The starting design was a nanobody that sat against its target, a DUF6869 domain-containing protein from Rhodobacterales, using all three CDR loops and part of its framework. The structures and binding outcomes described here were all computed, and none was measured.

Target sequence: MIPRATVAAALDLPADTDALPEGDLPVDRLARRMLDAMARPDTDETNLWTLDLFHHLCRSAPDLALDTVLAMLDAAPDSAAEIGAGPLTDLMTASGAEVIDRIEGDDRPALTDALREVDATTFEHPFLRARIEAAQG

Starting nanobody: EVQLVESGGGLVQPGRSLTLSCAASGSTIGGHPMGWYRQAPGKQRELVAAIFTRRTVYADSVKGRFTISRDNAKNSIYLQMNSLRPEDTALYYCARANYYEGVYDYWGQGTQVTVSS

The predicted pose of the binder on its target:
């Protein structure tokens, strides 16, 4: 669950906004909307908020961002390459050190496929780079 | 219930400008996603511009010529259309969405823009 206040902050909305439903945002719902945005980028501008929220999570709540990536991979394992090149790369760039332990402990084949799309050579920290490379197999 | 009313359409010569207005009633437009769409006869409805809290989006065909804006105090959005061309001739619609829904849930009735010599 992503706190409603976190969503409002990410979208630059006041705490009492009526533009968001009541309650917290399920991670699965965000994951589905991100997959929809990736599938139809030219015709569904109403899902662009998912990018703003996901990038905010990458910086402020990396575990929730990883939960979202994992939910995307569970829902659409055949899109692992796109998920790896997009949202997983964004997460690793922003907060890779915070999530790498969980990534190493996860055995989803789709996560390994997604990781192979992350360009480890763009990471300046040699320790993190080595761990990413090892997780790519 | 939310109502969206477009105005400002008309007949203009190529190269001229128009400003479209969309006034909302029944609810605030606040930080809601809002957009302008257009539909020419025999064509599918297409996005012209959309406005969010942090960003705006434009169709390639109108970039540099059209500007979307929001005035929350007047509960309205606007579309400034400069350097109008005959291919801009269409019925122009205002629309509002909530976040999470992925669709516009309220549409106006439209205002006609005709660009002709």
């Amino acid at each position: 669950m992503i706190p409603r206040a976190t969503v409002a902050a990410a979208l630059d909305l006041p705490a009492d906004t009526d533009a968001l439903p009541e309650g917290d945002l399920p991670v699965d719902r965000l994951a589905r909307r991100m997959l929809d945005a990736m599938a139809r980028p030219d015709t569904d501008e109403t899902n662009l908020w998912t990018l703003d929220l996901f990038h905010h999570l990458c910086r402020s709540a990396p575990d929730l961002a990883l939960d979202t990536v994992l939910a995307m991979l569970d829902a659409a394992p055949d899109s692992a390459a796109e998920i790896g090149a997009g949202p997983l790369t964004d997460l690793m760039t922003a907060s890779g050190a915070e999530v790498i332990d969980r990534i190493e402990g996860d055995d989803r084949p789709a996560l390994t496929d997604a990781l192979r799309e992350v360009d480890a050579t763009t990471f300046e920290h040699p320790f993190l780079r080595a761990r990413i490379e090892a997780a790519q197999g | 219930e939310v109502q969206l009313v477009e105005s400002g359409g008309g007949l203009v010569q190529p190269g001229r400008s128009l400003t479209l207005s969309c006034a909302a009633s029944g609810s605030t437009i606040g930080g809601h996603p809002m957009g302008w769409y257009r539909q020419a006869p025999g064509k599918q409805r297409e996005l012209v511009a959309a406005i969010f809290t942090r960003r705006t989006v434009y169709a390639d065909s109108v970039k540099g010529r059209f500007t979307i804006s929001r005035d929350n105090a007047k509960n309205s959005i606007y579309l400034q259309m400069n350097s109008l061309r005959p291919e801009d001739t269409a019925l122009y619609y205002c629309a509002r969405a909530n976040y999470y829904e992925g669709v516009y849930d309220y549409w106006g009735q439209g205002t006609q823009v005709t660009v002709s010599s």

With each chain numbered sequentially, Tyr99 and Tyr100 of CDR3 covered a largely hydrophobic patch around target Leu20 and Trp49. Beside them, binder Glu101 paired with target Arg29. CDR1 lay against target Asp18 and Ala19, while CDR2 reached target Asp12, Leu48 and Asp52. Binder Tyr37 and Tyr104 both hydrogen-bonded to target Glu45.

Trial 1 changed the binder's histidine 32 to tyrosine and phenylalanine 52 to aspartate. The histidine had hydrogen-bonded to target Asp18, and the phenylalanine had rested against target Glu45 and Leu48. The pair was predicted to strengthen binding, and this variant became the parent sequence, the basis for further changes. Tyr32 bonded to the backbone of target Asp18. The new aspartate lay close to the like charge of target Asp52, but binder Arg54 gained a salt bridge to that target residue, perhaps offsetting the repulsion.

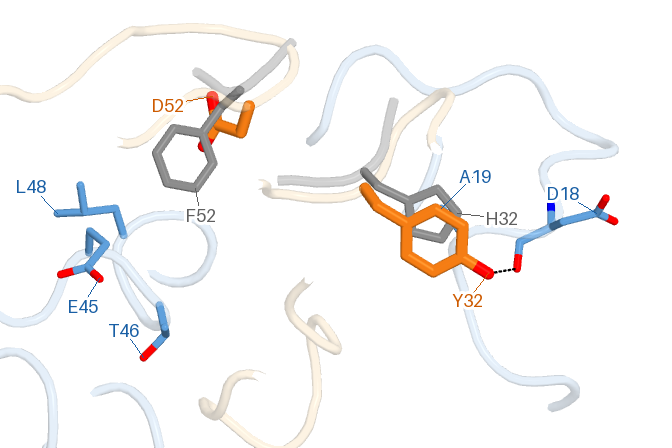
Histidine 32 to tyrosine and phenylalanine 52 to aspartate, with old side chains gray, new ones orange, and target Asp18, Ala19, Glu45 and Leu48 blue. Here and below, any dashes link polar atoms that lie close in one sampled model; the description keeps to bonds found in a majority of the models.

Trial 2 changed arginine 55 to asparagine and tyrosine 104 to valine. The arginine had formed a salt bridge with target Asp52, while the tyrosine had contacted target Glu45 and Thr46. Binding was predicted to weaken. Asn55 offered target Asp52 only a hydrogen bond, Val104 merely grazed target Thr46, and binder Arg54 lost its bridge to target Asp52. Some new packing elsewhere apparently could not repay the loss of partners for these acidic residues.

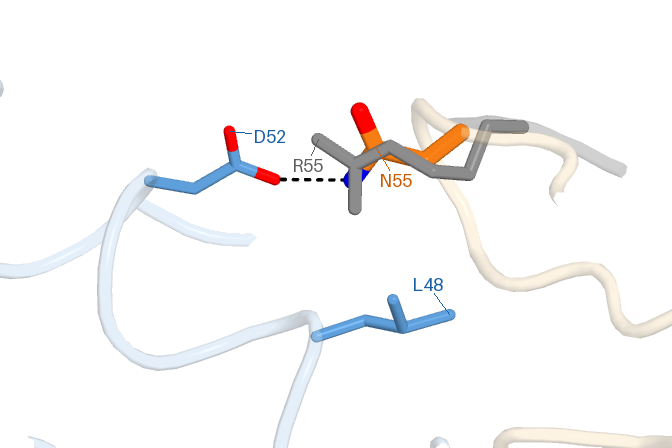
Arginine 55 to asparagine, beside target Leu48 and Asp52.

In trial 3, tyrosine 32 to valine was combined with alanine 50 to asparagine. The tyrosine had lain against target Asp18 and Ala19, and the alanine against target Glu45. These changes were predicted to weaken binding. Asn50 still met Glu45, but Val32 kept only Ala19, suggesting that valine was too short to serve this target loop.

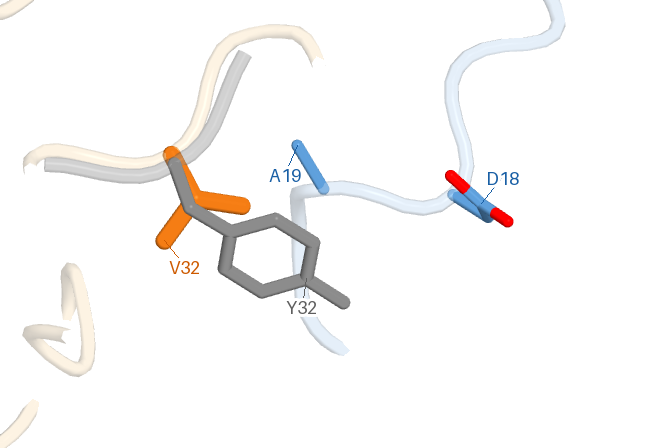
Tyrosine 32 to valine, near target Asp18 and Ala19.

Trial 4 changed tyrosine 100 to phenylalanine and glutamate 101 to aspartate. The ring had nestled among target Val7, Leu20, Pro21, Leu25 and Trp49, and the glutamate had paired with target Arg29. Binding was predicted to weaken greatly, and no reliable bound arrangement emerged. Aspartate keeps the charge but is one carbon shorter, which may have strained the salt bridge, though the missing tyrosine hydroxyl could also have mattered.

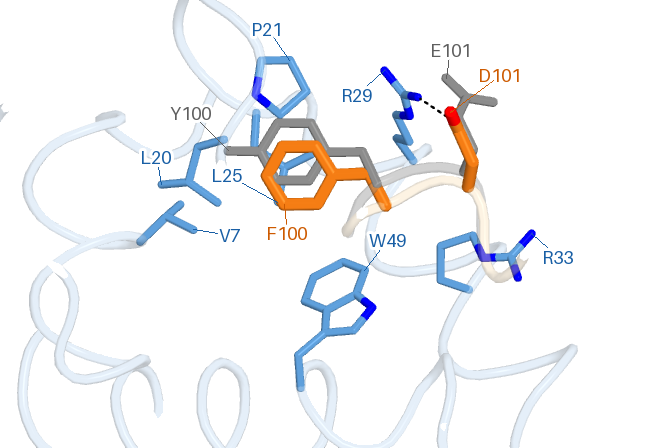
Tyrosine 100 to phenylalanine and glutamate 101 to aspartate, with target Leu20, Arg29, Arg33 and Trp49.

Arginine 54 to asparagine and tyrosine 99 to valine made up trial 5. The arginine had bridged target Asp12 and Asp52, and the tyrosine had covered target Leu11, Leu13, Ala19, Leu20 and Trp49. The combination was predicted to weaken binding sharply. The nanobody could not be placed with confidence, plausibly because charge pairing and hydrophobic coverage were reduced together.

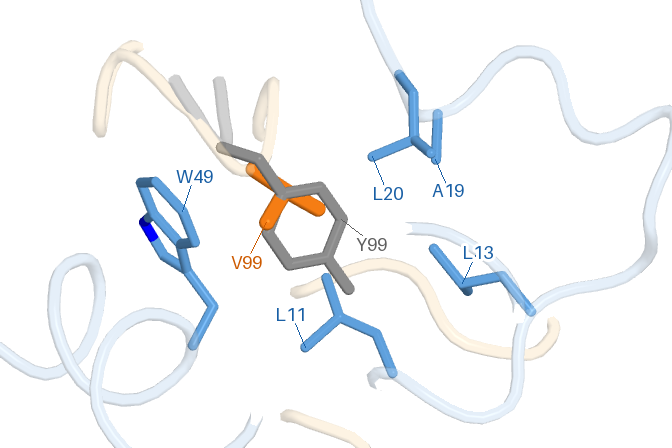
Tyrosine 99 to valine, among target Leu11, Leu13, Leu20 and Trp49.

Trial 6 changed tyrosine 32 to glutamate and tyrosine 104 to glycine. These tyrosines had hydrogen-bonded to the target's Asp18 backbone and Glu45, respectively. Much weaker binding was predicted, with no dependable model of the complex. Glutamate may have been repelled by Asp18, and glycine had no side chain to offer Glu45.

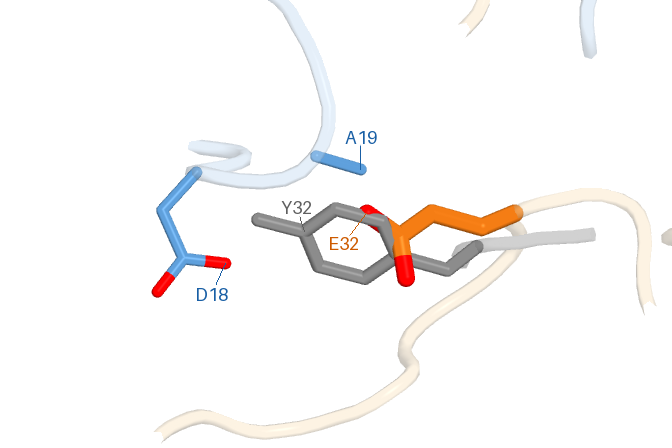
Tyrosine 32 to glutamate, near target Asp18 and Ala19.

Trial 7 paired threonine 53 to aspartate with tyrosine 99 to threonine. Thr53 had bonded to the backbone of target Leu11, and Tyr99 had occupied the hydrophobic patch. The changes were predicted to weaken binding greatly and left the binder's position uncertain. Threonine was probably too small for the patch, and aspartate may have brought unwelcome charge near target Asp12.

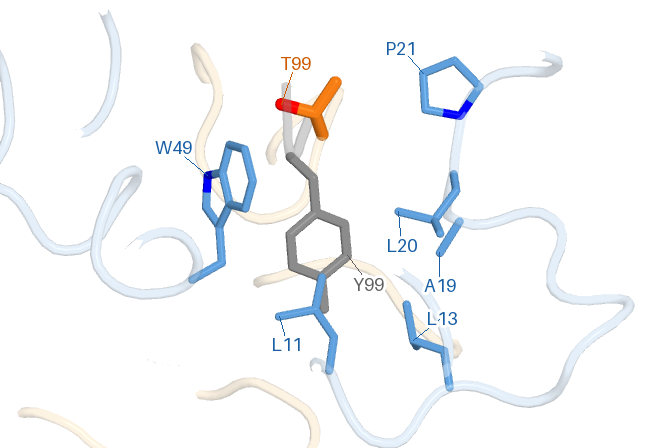
Tyrosine 99 to threonine, laid onto the parent's pose beside target Leu11, Leu13, Leu20 and Trp49.

Trial 8 changed glycine 30 to alanine and tyrosine 100 to phenylalanine. The glycine had brushed target Ala19, while the tyrosine had sat in the patch around target Leu20. Binding was predicted to weaken. Both new residues kept the old contacts, which therefore did not explain the result. The loss was milder than in trial 4, hinting that Asp101 had added to the damage there.

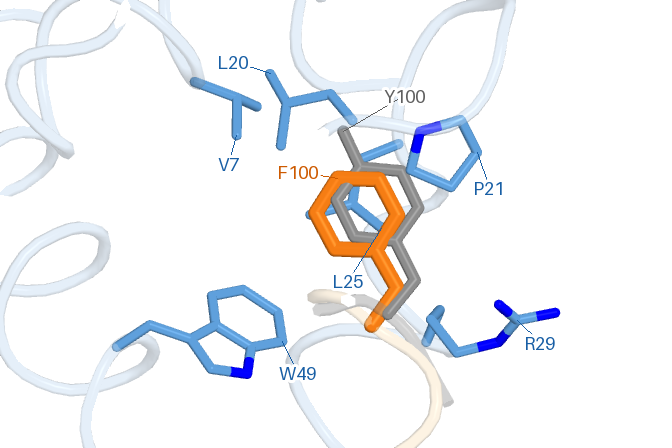
Tyrosine 100 to phenylalanine, among target Val7, Leu20, Pro21, Leu25 and Trp49.

In trial 9, the changes were glycine 31 to arginine and tyrosine 99 to lysine. The glycine had skimmed target Leu13 and Ala19, both also covered by the tyrosine. The pair was predicted to weaken binding severely, and the modelled placement was unreliable. Lysine's charge would be costly to bury among leucines, and arginine may have crowded the adjoining surface.

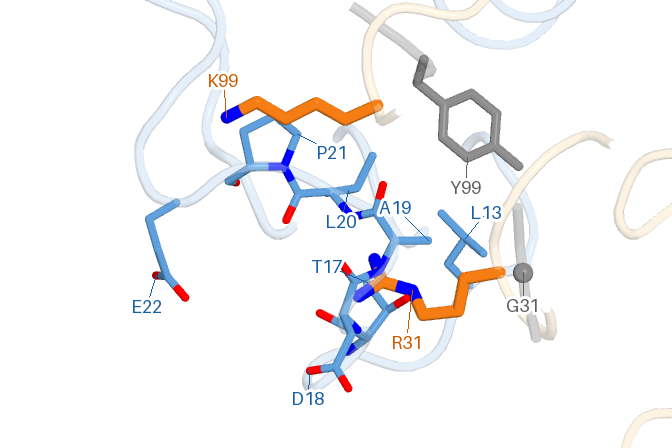
Tyrosine 99 to lysine and glycine 31 to arginine, laid onto the parent's pose near target Leu13, Asp18, Ala19 and Leu20.

Trial 10 changed tyrosine 32 to glutamate and tyrosine 100 to serine. The former ring had met target Asp18 and Ala19, and the latter the hydrophobic patch. Binding was predicted to weaken greatly. No trustworthy contacts could be read, but repulsion from Asp18 and the loss of aromatic packing were likely causes.

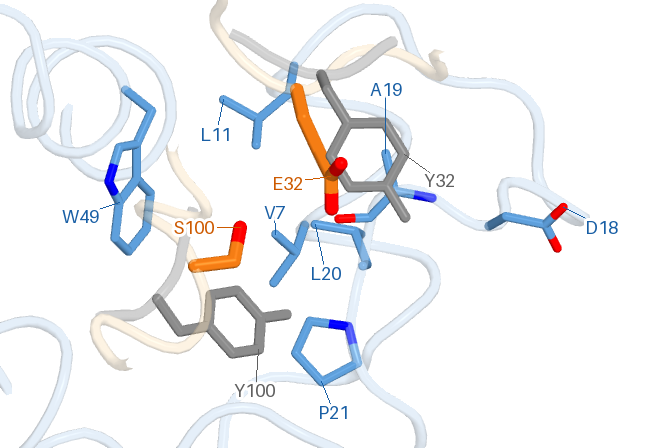
Tyrosine 100 to serine and tyrosine 32 to glutamate, laid onto the parent's pose with target Asp18, Leu20, Pro21 and Trp49.

Trial 11 changed threonine 53 to proline and valine 57 to isoleucine. The threonine had bonded to the backbone of target Leu11, and the valine had only just reached target Leu48. Together they were predicted to strengthen binding, and both entered the parent sequence. Pro53 rested against target Asp12, Ile57 against target Leu48, and binder Arg54 gained contact with target Leu11. Better packing along CDR2 apparently outweighed the lost hydrogen bond and the loss of binder Tyr104's packing against target Glu45.

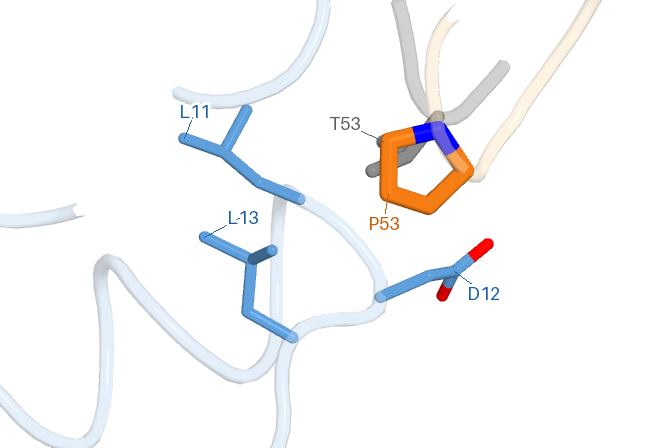
Threonine 53 to proline, beside target Leu11, Asp12 and Leu13.

Arginine 54 to lysine and valine 103 to threonine followed in trial 12. The arginine had bonded to the backbone of target Ala10 and bridged target Asp12 and Asp52, while the valine had grazed target Thr46. Predicted binding was essentially unchanged, and the parent sequence stood. Of those polar links, Lys54 kept only the bridge to Asp12, which may have sufficed alongside its retained packing. Thr103 remained peripheral.

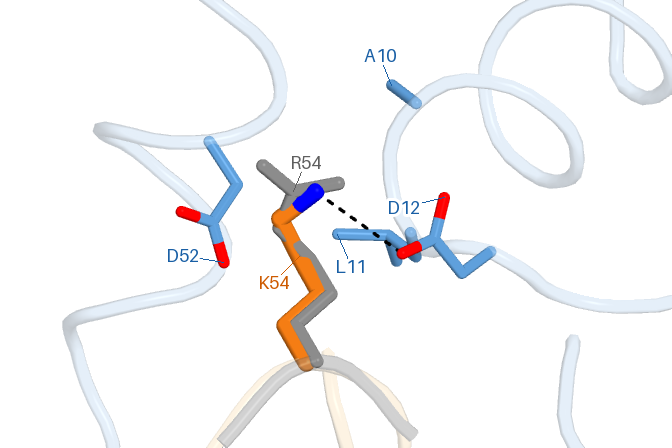
Arginine 54 to lysine, with target Ala10, Leu11, Asp12 and Asp52.

Trial 13 combined proline 33 to lysine with arginine 54 to lysine. The proline had made no lasting contact, whereas the arginine had spanned target Asp12 and Asp52. Binding was predicted to stay about the same, and neither change was kept. Lys54 again paired with Asp12, Lys33 lightly brushed target Glu45 and Thr46, and binder Tyr99 lost contact with target Leu13. The added charge found no salt bridge, perhaps explaining the lack of gain.

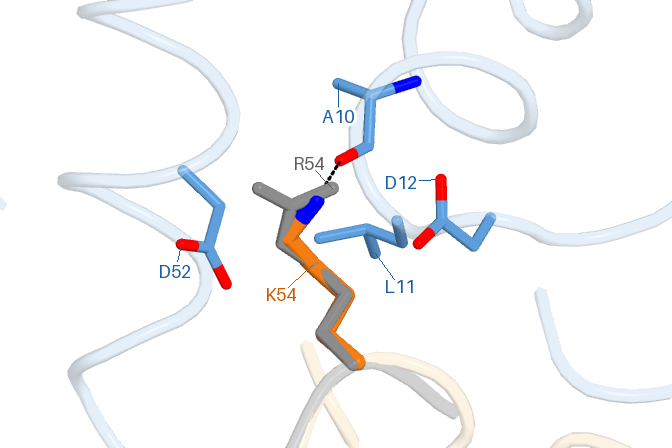
Arginine 54 to lysine, near target Ala10, Leu11, Asp12 and Asp52.

Trial 14 changed tyrosine 99 to asparagine and valine 103 to glutamine. The tyrosine had lain across the target's leucines and Trp49, and the valine at the edge of target Thr46. The changes were predicted to weaken binding sharply, leaving no convincing bound structure. A small polar amide was probably a poor match for the hydrophobic patch.

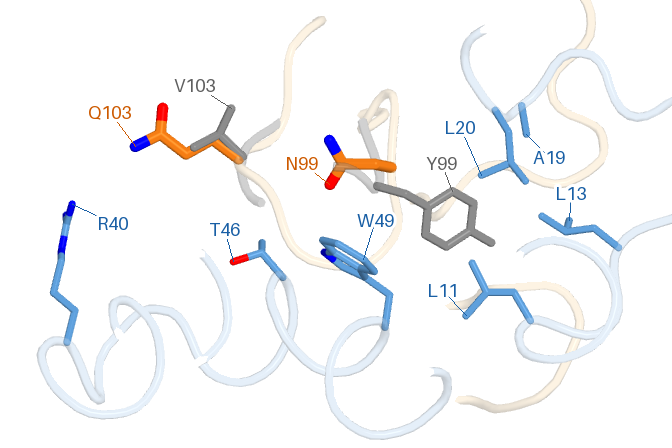
Tyrosine 99 to asparagine and valine 103 to glutamine, laid onto the parent's pose with target Leu11, Leu20, Thr46 and Trp49.

Trial 15 changed arginine 54 to lysine, threonine 56 to isoleucine and tyrosine 99 to methionine. The arginine had bridged target Asp12 and Asp52, the threonine had lacked a stable contact, and the tyrosine had covered the hydrophobic patch. The set was predicted to strengthen binding, and all three were kept. Met99 lay against target Leu20, Pro21 and Trp49, Lys54 paired with target Asp12, and Ile56 found no steady partner. In CDR1, Thr28 took over from Tyr32 in bonding to target Asp18, and Gly31 gained a backbone hydrogen bond with target Ala19. Long, flexible and nonpolar, methionine may have preserved burial while letting CDR1 settle differently, although its contribution was not isolated.

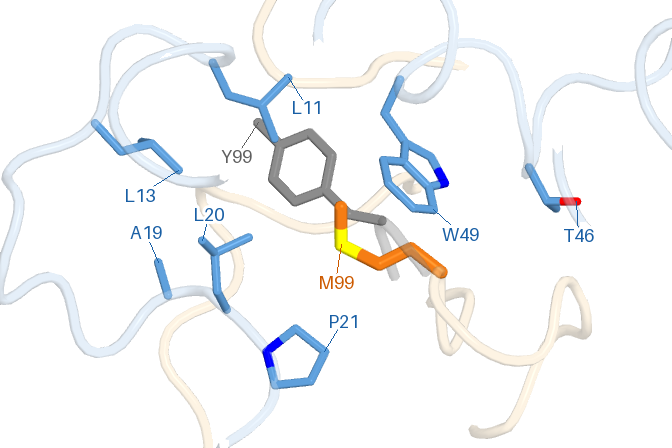
Tyrosine 99 to methionine, among target Leu11, Leu20, Pro21 and Trp49.

The best design carried the changes of trials 1, 11 and 15, and was predicted to bind far more strongly than the starting nanobody.

Final nanobody: EVQLVESGGGLVQPGRSLTLSCAASGSTIGGYPMGWYRQAPGKQRELVAAIDPKRIIYADSVKGRFTISRDNAKNSIYLQMNSLRPEDTALYYCARANMYEGVYDYWGQGTQVTVSS

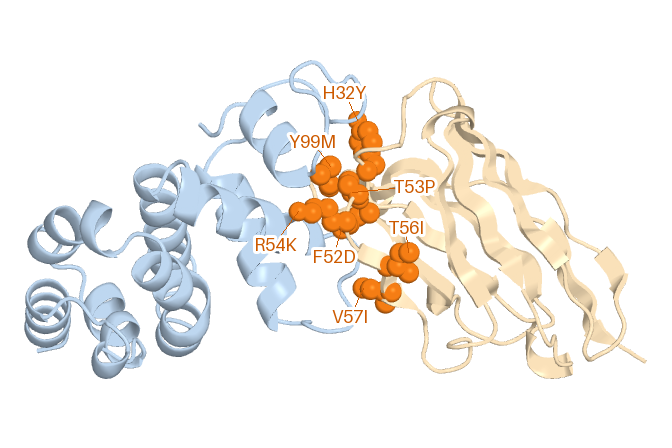
The final complex, with the target pale blue, the binder pale orange and side chains that differ from the start as orange spheres.

Against this target, the predictions favored substantial hydrophobic side chains over Leu20, Pro21 and Trp49: methionine or tyrosine at binder position 99, and tyrosine at 100. Around that core they favored complementary charges, with binder Glu101 facing target Arg29, lysine or arginine at 54 facing target Asp12, and Arg55 facing target Asp52. The preferred binder also kept Tyr37 and Tyr104 bonded to target Glu45, carried Tyr32 along with an aspartate at 52, and packed CDR2 through Pro53 and Ile57. Although changes were always tested in groups, the predictions argued against small or charged residues at 99, valine or glutamate at 32, and shorter side chains at 55, 100, 101 and 104.